# Fitting a minibinder to a lipocalin-like domain

This site on a lipocalin-like domain-containing protein from Sordariomycetidae poses a problem of mixed chemistry. Its strands expose small alanine and threonine side chains close to long, positively charged arginines. A binder has to cover the small residues while accommodating the charges beside them. All structures and binding outcomes here come from computation, not measurement.

Target sequence: MVNITGIWNLVSFNIYVNGTSVRQPNGPNPLGKAVIMPQYISFHITTPESAVPLPNETRWRNGADHDIAEIARPFVSYCGRWTAAYLGEQLQLTTAIDVSLDPSWKQRPQRRNVSFVEENGRTYMLLMPVSSLAPTNPGEVSVLKWEKEIS

Starting minibinder, 66 residues: MLFKLTEEEIKELFKLADELAKDPKYGKSFIKNLEFFASQGDDESIEMYLVGLLEDHLYGPSKNPI

The binder meets the target through its second and third helices and both terminal loops. Each variant is made from the baseline, the best design so far, and its substitutions carry forward only if it ranks better.

## Asn33Met and Gly52Ala

Binder Asn33, in helix 2, rests against target Ala85 and hydrogen-bonds to the backbone of Tyr86. Binder Gly52, in helix 3, makes a backbone hydrogen bond to target Arg111. The variant scores far below the baseline.

Met33 keeps only the Ala85 contact, while Ala52 presses against target Pro109 and Arg111 without the hydrogen bond. The added methyl may crowd a close approach, though the two substitutions are not tested separately.

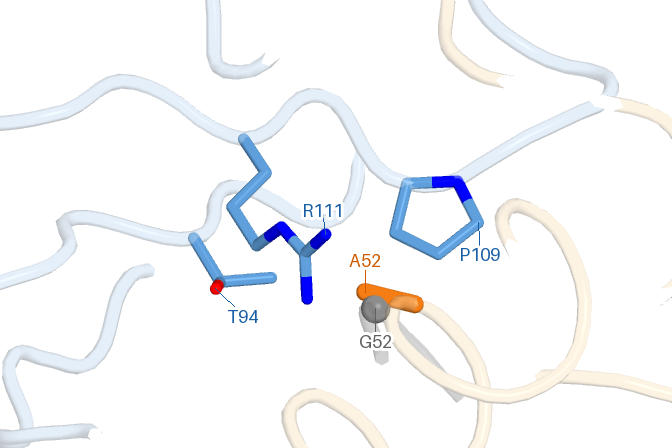
Gly52Ala, with the old residue in gray, the new side chain in orange and target Thr94, Pro109 and Arg111 in blue. In every panel, a dashed line is a polar contact in that particular model; the text follows the consensus of the predictions, so the two can differ.

## Leu2Ile and Pro61Met

Binder Leu2 lies against target Arg81 and Ala96, and binder Pro61 against target Ser131 and Ser132. The pair ranks worse.

Ile2 only grazes its partners, Met61 shifts to target Val130, and binder Met48 loses contact with Arg81. Looser packing around that arginine may contribute.

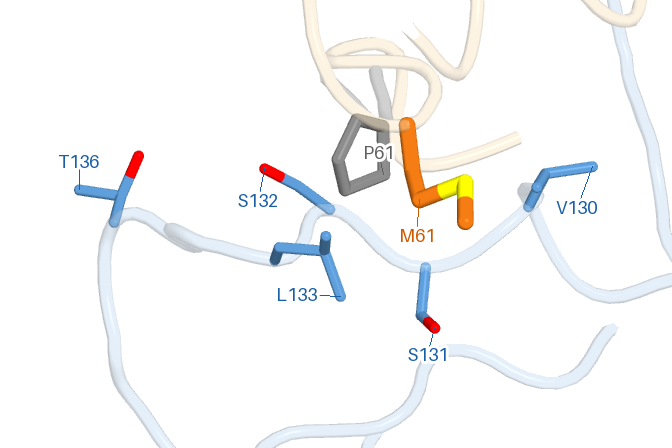
Pro61Met beside target Val130, Ser131 and Ser132.

## Tyr26Phe and Asp56Arg

Binder Tyr26 covers target Leu87 and Gly88. Binder Asp56 forms a salt bridge with target Arg111 and touches Val130. Together the substitutions are predicted to diminish binding sharply.

Phe26 preserves the ring's contacts. Arg56 reaches target Val130 and Ser132 but puts a positive charge against Arg111. Turning attraction into repulsion is the likelier cause.

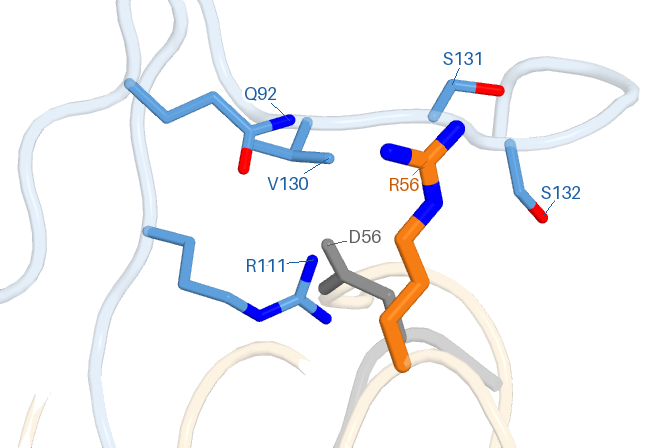
Asp56Arg with target Arg111, Val130 and Ser132.

## Met48Ile

Binder Met48, in helix 3, sits on a strand patch formed by target Arg81, Trp82, Thr83, Thr94 and Ala96. The variant scores above the baseline and replaces it.

Ile48 touches the same residues, so its stiffer, branched side chain may cover the patch with less loss of freedom. Elsewhere, target Arg108 switches its salt bridge from binder Glu55 to Asp56 and gains a hydrogen bond involving the Glu55 backbone.

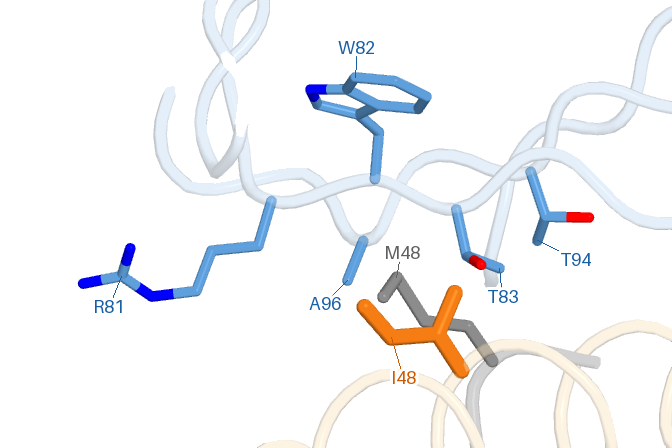
Met48Ile among target Arg81, Trp82, Thr83, Thr94 and Ala96.

## Leu20Met and Tyr49Asp

Binder Leu20, in helix 1, scarcely reaches target Leu87. Binder Tyr49, in helix 3, lies over target Ala85 and hydrogen-bonds to the Tyr86 backbone. This variant ranks far worse.

No reliable bound arrangement emerges, so its contacts cannot be read. Aspartate probably removes useful aromatic surface and introduces a charge that is costly to bury, although Met20 could also disturb the fold.

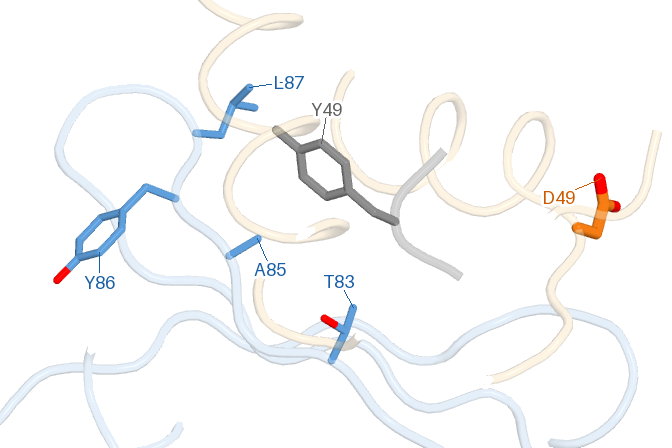
Tyr49Asp, laid onto the earlier design's pose, near target Ala85, Tyr86 and Leu87.

## Asp56Gln

Binder Asp56 now forms salt bridges with target Arg108 and Arg111. Neutral glutamine scores below the baseline.

Gln56 hydrogen-bonds to target Gln92 and the Ser131 backbone and touches Arg111, Val130 and Leu133. However, its salt bridges are gone, as are the backbone hydrogen bonds from binder Glu55 and Gly60 to Arg108. The negative charge appears to be worth more than the new neutral contacts.

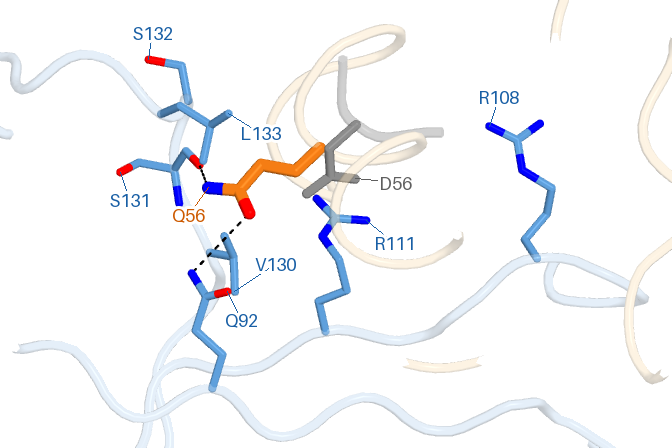
Asp56Gln with target Gln92, Arg108, Arg111 and Ser131.

## Phe3Met and Lys25Val

Binder Phe3 rests on target Ala96 and Pro109, while binder Lys25 only brushes target Gly88. The combination is predicted to diminish binding.

Met3 finds no lasting contact, and Val25 stays marginal. Binder Leu2 and Ser29 also lose packing. The flat ring plausibly steadies the N-terminal loop better than a flexible chain does.

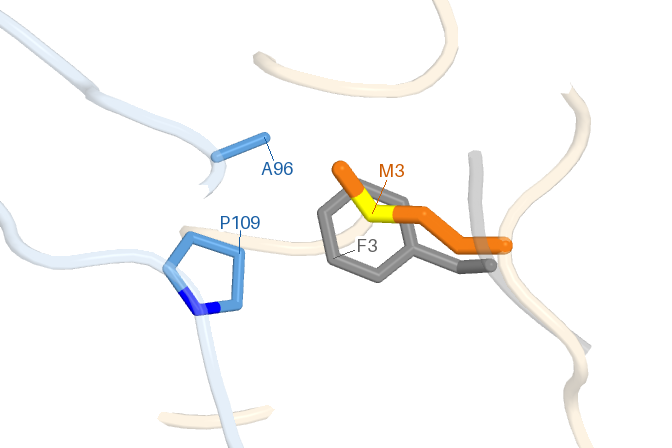
Phe3Met beside target Ala96 and Pro109.

## Leu53Tyr

Binder Leu53, in helix 3, makes glancing contact with target Leu87, Gln92 and Arg111. Tyrosine here ranks far worse.

Tyr53 settles against Leu87, but target Tyr86 loses its backbone hydrogen bond with binder Tyr49 and its contact with binder Ser29. The larger ring seems to gain its place by displacing neighboring interactions.

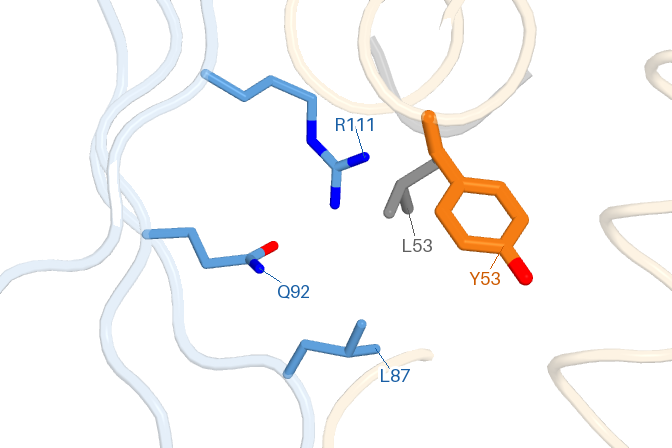
Leu53Tyr with target Leu87, Gln92 and Arg111.

## Asn33Ile and Ile66Tyr

Binder Asn33 touches target Ala85 and hydrogen-bonds to the Tyr86 backbone. The binder's terminal Ile66 meets target Phe13, Val76 and Leu144, with a backbone hydrogen bond to Arg112. The variant scores about level with the baseline and is not kept.

Ile33 retains only Ala85. Tyr66 adds target Asn26, Ile45 and Trp105, hydrogen-bonding to Asn26, and its backbone bond moves to target Tyr78. Binder Pro65 loses its bond to target Ser142. Gains and losses may cancel, or both substitutions may matter little.

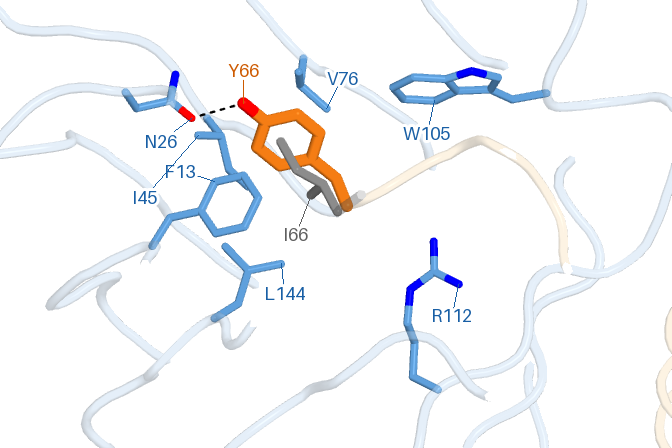
Ile66Tyr among target Phe13, Asn26, Val76, Trp105 and Leu144.

## Glu55Phe and Pro65Phe

Binder Glu55 lies along target Arg108 and Pro109, with a backbone hydrogen bond to Arg108. Binder Pro65 touches target Pro135 and makes a backbone hydrogen bond to Ser142. The pair is predicted to boost binding, and both substitutions join the baseline.

Both backbone bonds persist. Phe55 keeps the same partners, Phe65 leans on Ser142, and binder Phe3 gains contact with Arg108. An aromatic face can suit proline and the flat end of arginine, and Glu55 has no salt bridge left to lose. That may explain the gain, but either phenylalanine could be responsible.

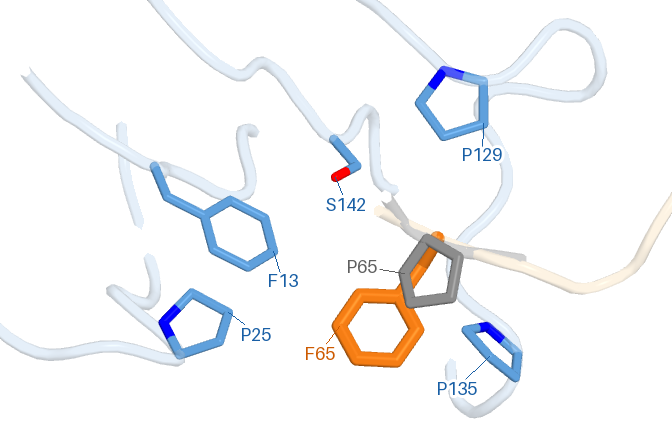
Pro65Phe near target Pro129, Pro135 and Ser142.

## Leu53Pro and Phe55Arg

Binder Leu53 skims target Leu87, Gln92 and Arg111, and binder Phe55 covers target Arg108 and Pro109. The variant scores far below the baseline.

The binder can no longer be placed with confidence. Proline lacks the backbone NH that a helix needs, and Arg55 would bring positive charge toward Arg108. Either could be disruptive.

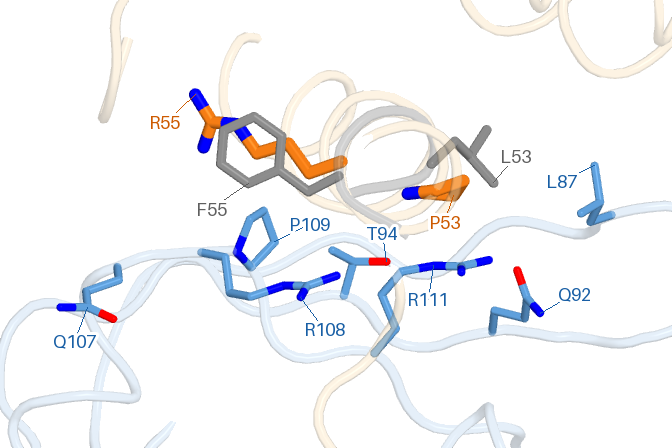
Phe55Arg and Leu53Pro, laid onto the earlier design's pose, with target Leu87, Arg108, Pro109 and Arg111.

## Asn64Asp

In the binder's tail, Asn64 rests against target Trp105 and hydrogen-bonds to it and to Gln110. The ranking is essentially unchanged, so asparagine stays.

Asp64 holds on to Trp105, loses the Gln110 bond and sits near the like charge of target Asp102. Binder Phe65 gains target Ile15, which may offset those costs.

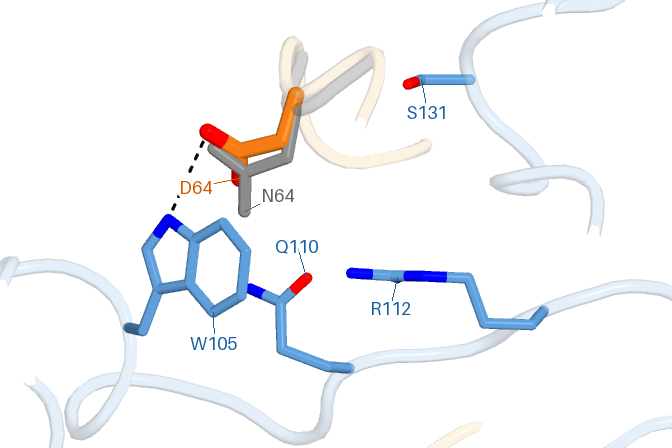
Asn64Asp beside target Trp105, Gln110 and Arg112.

## Pro61Ser

Binder Pro61 sits against Ser131 in a target loop. Serine scores about the same and is not carried forward.

Ser61 keeps that contact and adds a hydrogen bond to the Ser131 backbone. Such a bond may merely replace one made with water.

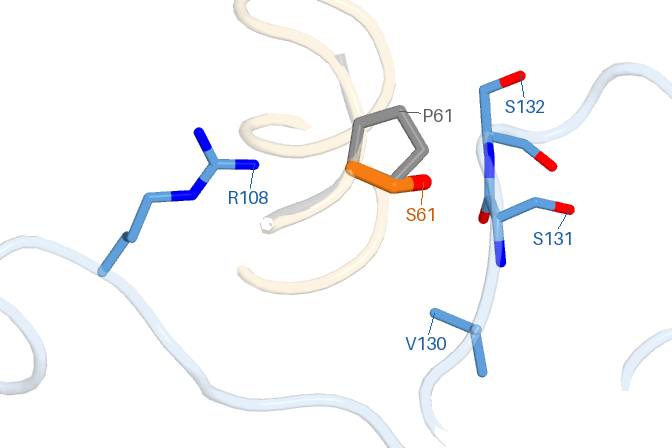
Pro61Ser along target Val130, Ser131 and Ser132.

## Lys63Leu

Binder Lys63 has only a faint contact with target Pro135. Predicted binding hardly moves, and the baseline stands.

Leu63 is just as peripheral, brushing target Ser132. A hydrophobic side chain probably has little to bury here.

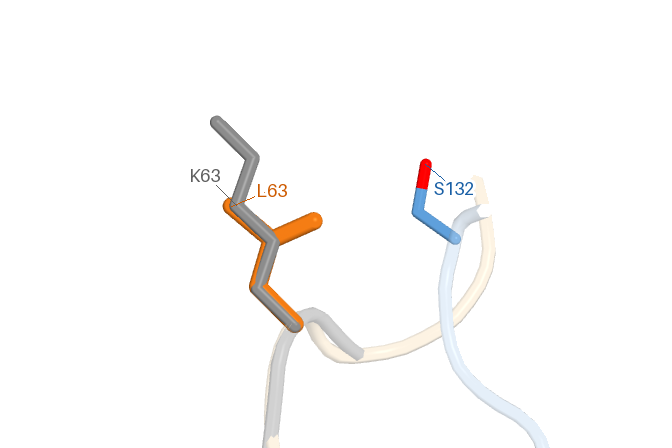
Lys63Leu near target Ser132.

## Ser29Tyr and Phe65Val

Binder Ser29 touches target Tyr86 and Gly88 and hydrogen-bonds to the Gly88 backbone. Binder Phe65 lies against target Ser142 and makes a backbone hydrogen bond to it. The variant ranks alongside the baseline and is set aside.

Tyr29 retains only packing against Gly88, and Val65 only the backbone bond. Unless the substitutions offset each other, this suggests that the ring at position 65 is dispensable.

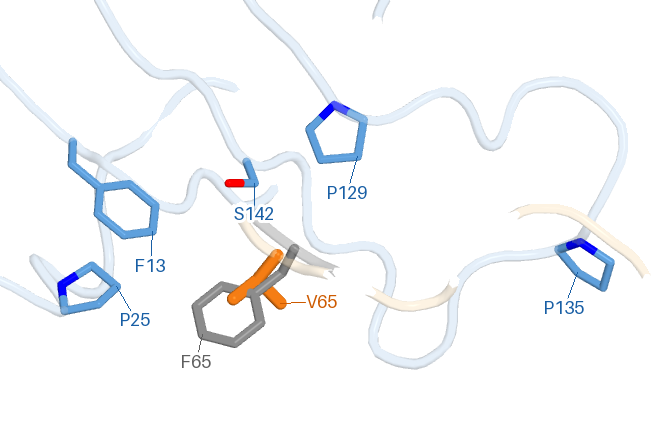
Phe65Val with target Pro129, Pro135 and Ser142.

## Asn33Met and Leu53Ile

Binder Asn33 still contacts target Ala85 and hydrogen-bonds to the Tyr86 backbone, while binder Leu53 lightly touches target Leu87, Gln92 and Arg111. This pair ranks better and becomes the baseline.

Met33 gives up the hydrogen bond but lies across Ala85 and Tyr86, and Ile53 makes firmer contact with Leu87. Better nonpolar coverage of this strand is a plausible reason, with neither substitution isolated. Because Met33 is acceptable here, suspicion for its earlier poor showing falls on its partner, Gly52Ala.

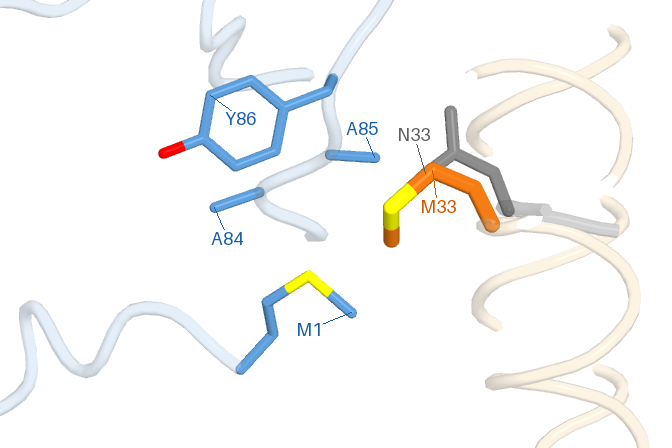
Asn33Met beside target Ala84, Ala85 and Tyr86.

## Leu2Glu and Ser45Lys

Binder Leu2 leans on target Arg81, and binder Ser45 hydrogen-bonds to target Thr83. The substitutions are predicted to diminish binding.

Glu2 gains a salt bridge with Arg81 but also approaches target Asp98. Lys45 trades the Thr83 bond for bonds to the backbones of target Pro38 and Trp82, and binder Phe65 loses target Arg112 and Leu127. Repulsion and the cost of stripping water from new charges may outweigh the added bonds.

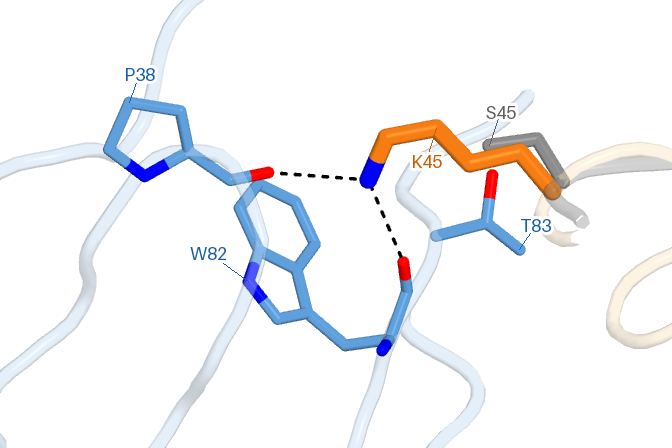
Ser45Lys with target Pro38, Trp82 and Thr83.

## Leu2Ser and Met33Asn

Binder Leu2 contacts target Arg81, and binder Met33 spans target Ala85 and Tyr86. The result scores far below the baseline.

Ser2 has no stable partner, while Asn33 recovers its hydrogen bond to the Tyr86 backbone. The bonds from binder Ser45 to target Thr83 and from binder Phe65 to target Arg112 disappear. Removing nonpolar surface at both sites probably hurts, though each site's share is unknown.

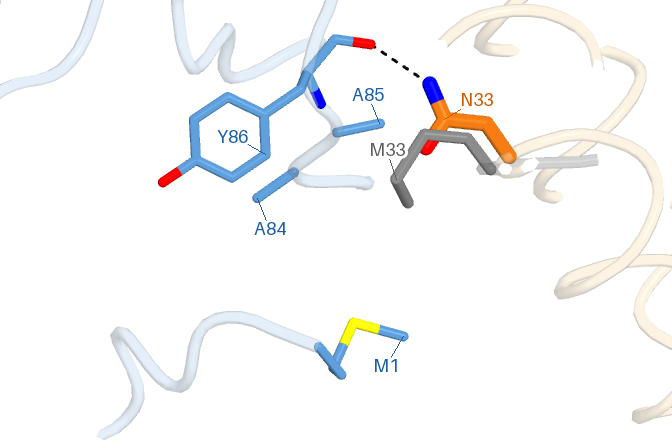
Met33Asn near target Met1, Ala85 and Tyr86.

## Phe36Gly and Lys63Asp

Binder Phe36 touches target Met1, and binder Lys63 now has no consistent contact. The variant scores on a par with the baseline, which is retained.

Neither new residue engages the target steadily, and the hydrogen bonds of the binder's tail rearrange. Contact with the target's N-terminus appears to contribute little.

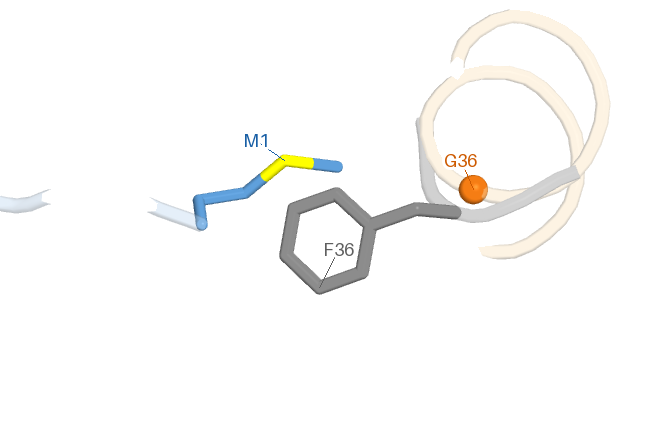
Phe36Gly beside target Met1.

## The resulting design

Best design overall: MLFKLTEEEIKELFKLADELAKDPKYGKSFIKMLEFFASQGDDESIEIYLVGILFDHLYGPSKNFI

It carries Asn33Met, Met48Ile, Leu53Ile, Glu55Phe and Pro65Phe. It ranks far better than the starting design, and its interface is predicted with confidence.

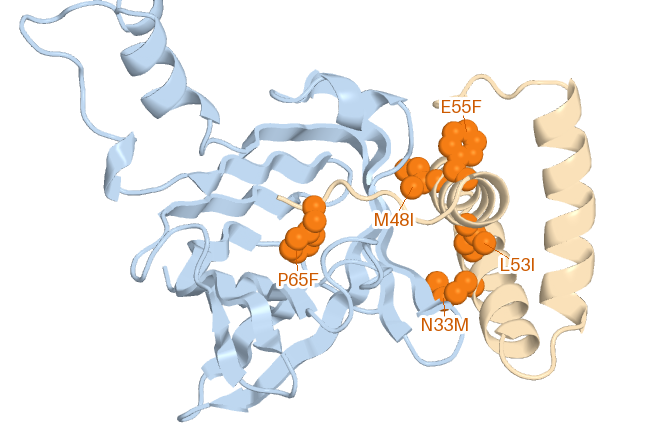
The whole final complex, with the target in pale blue, the binder in pale orange and the side chains that differ from the start as orange spheres.

## What this target wants from a binder

The predictions favor a largely nonpolar face on helix 3 with a well-placed negative charge. Isoleucine is preferred to methionine at binder position 48, over the target patch around Thr83 and Thr94. Aspartate at position 56 pairs with target Arg108 and Arg111 and outranks glutamine. Both preferences rest on single substitutions.

Along the target strand from Ala85 to Leu87, the favored binder residues are Met33, Tyr49 and a medium-sized aliphatic residue such as Ile53. Binder Phe3 and Phe55 cover target Pro109, and binder Leu2 lies against target Arg81. These preferences come mostly from paired substitutions and are less certain. The binder's tail reaches a hydrophobic patch around target Phe13 and Val76 but accepts varied side chains, as does binder position 36.

The predictions argue against neutralizing or reversing the charge at binder position 56 and against tyrosine at 53. Paired variants also caution against enlarging Gly52, putting proline in helix 3, and placing aspartate at 49 or arginine at 55. An extra hydrogen bond or salt bridge does not reliably improve predicted binding, particularly when it displaces nonpolar contact.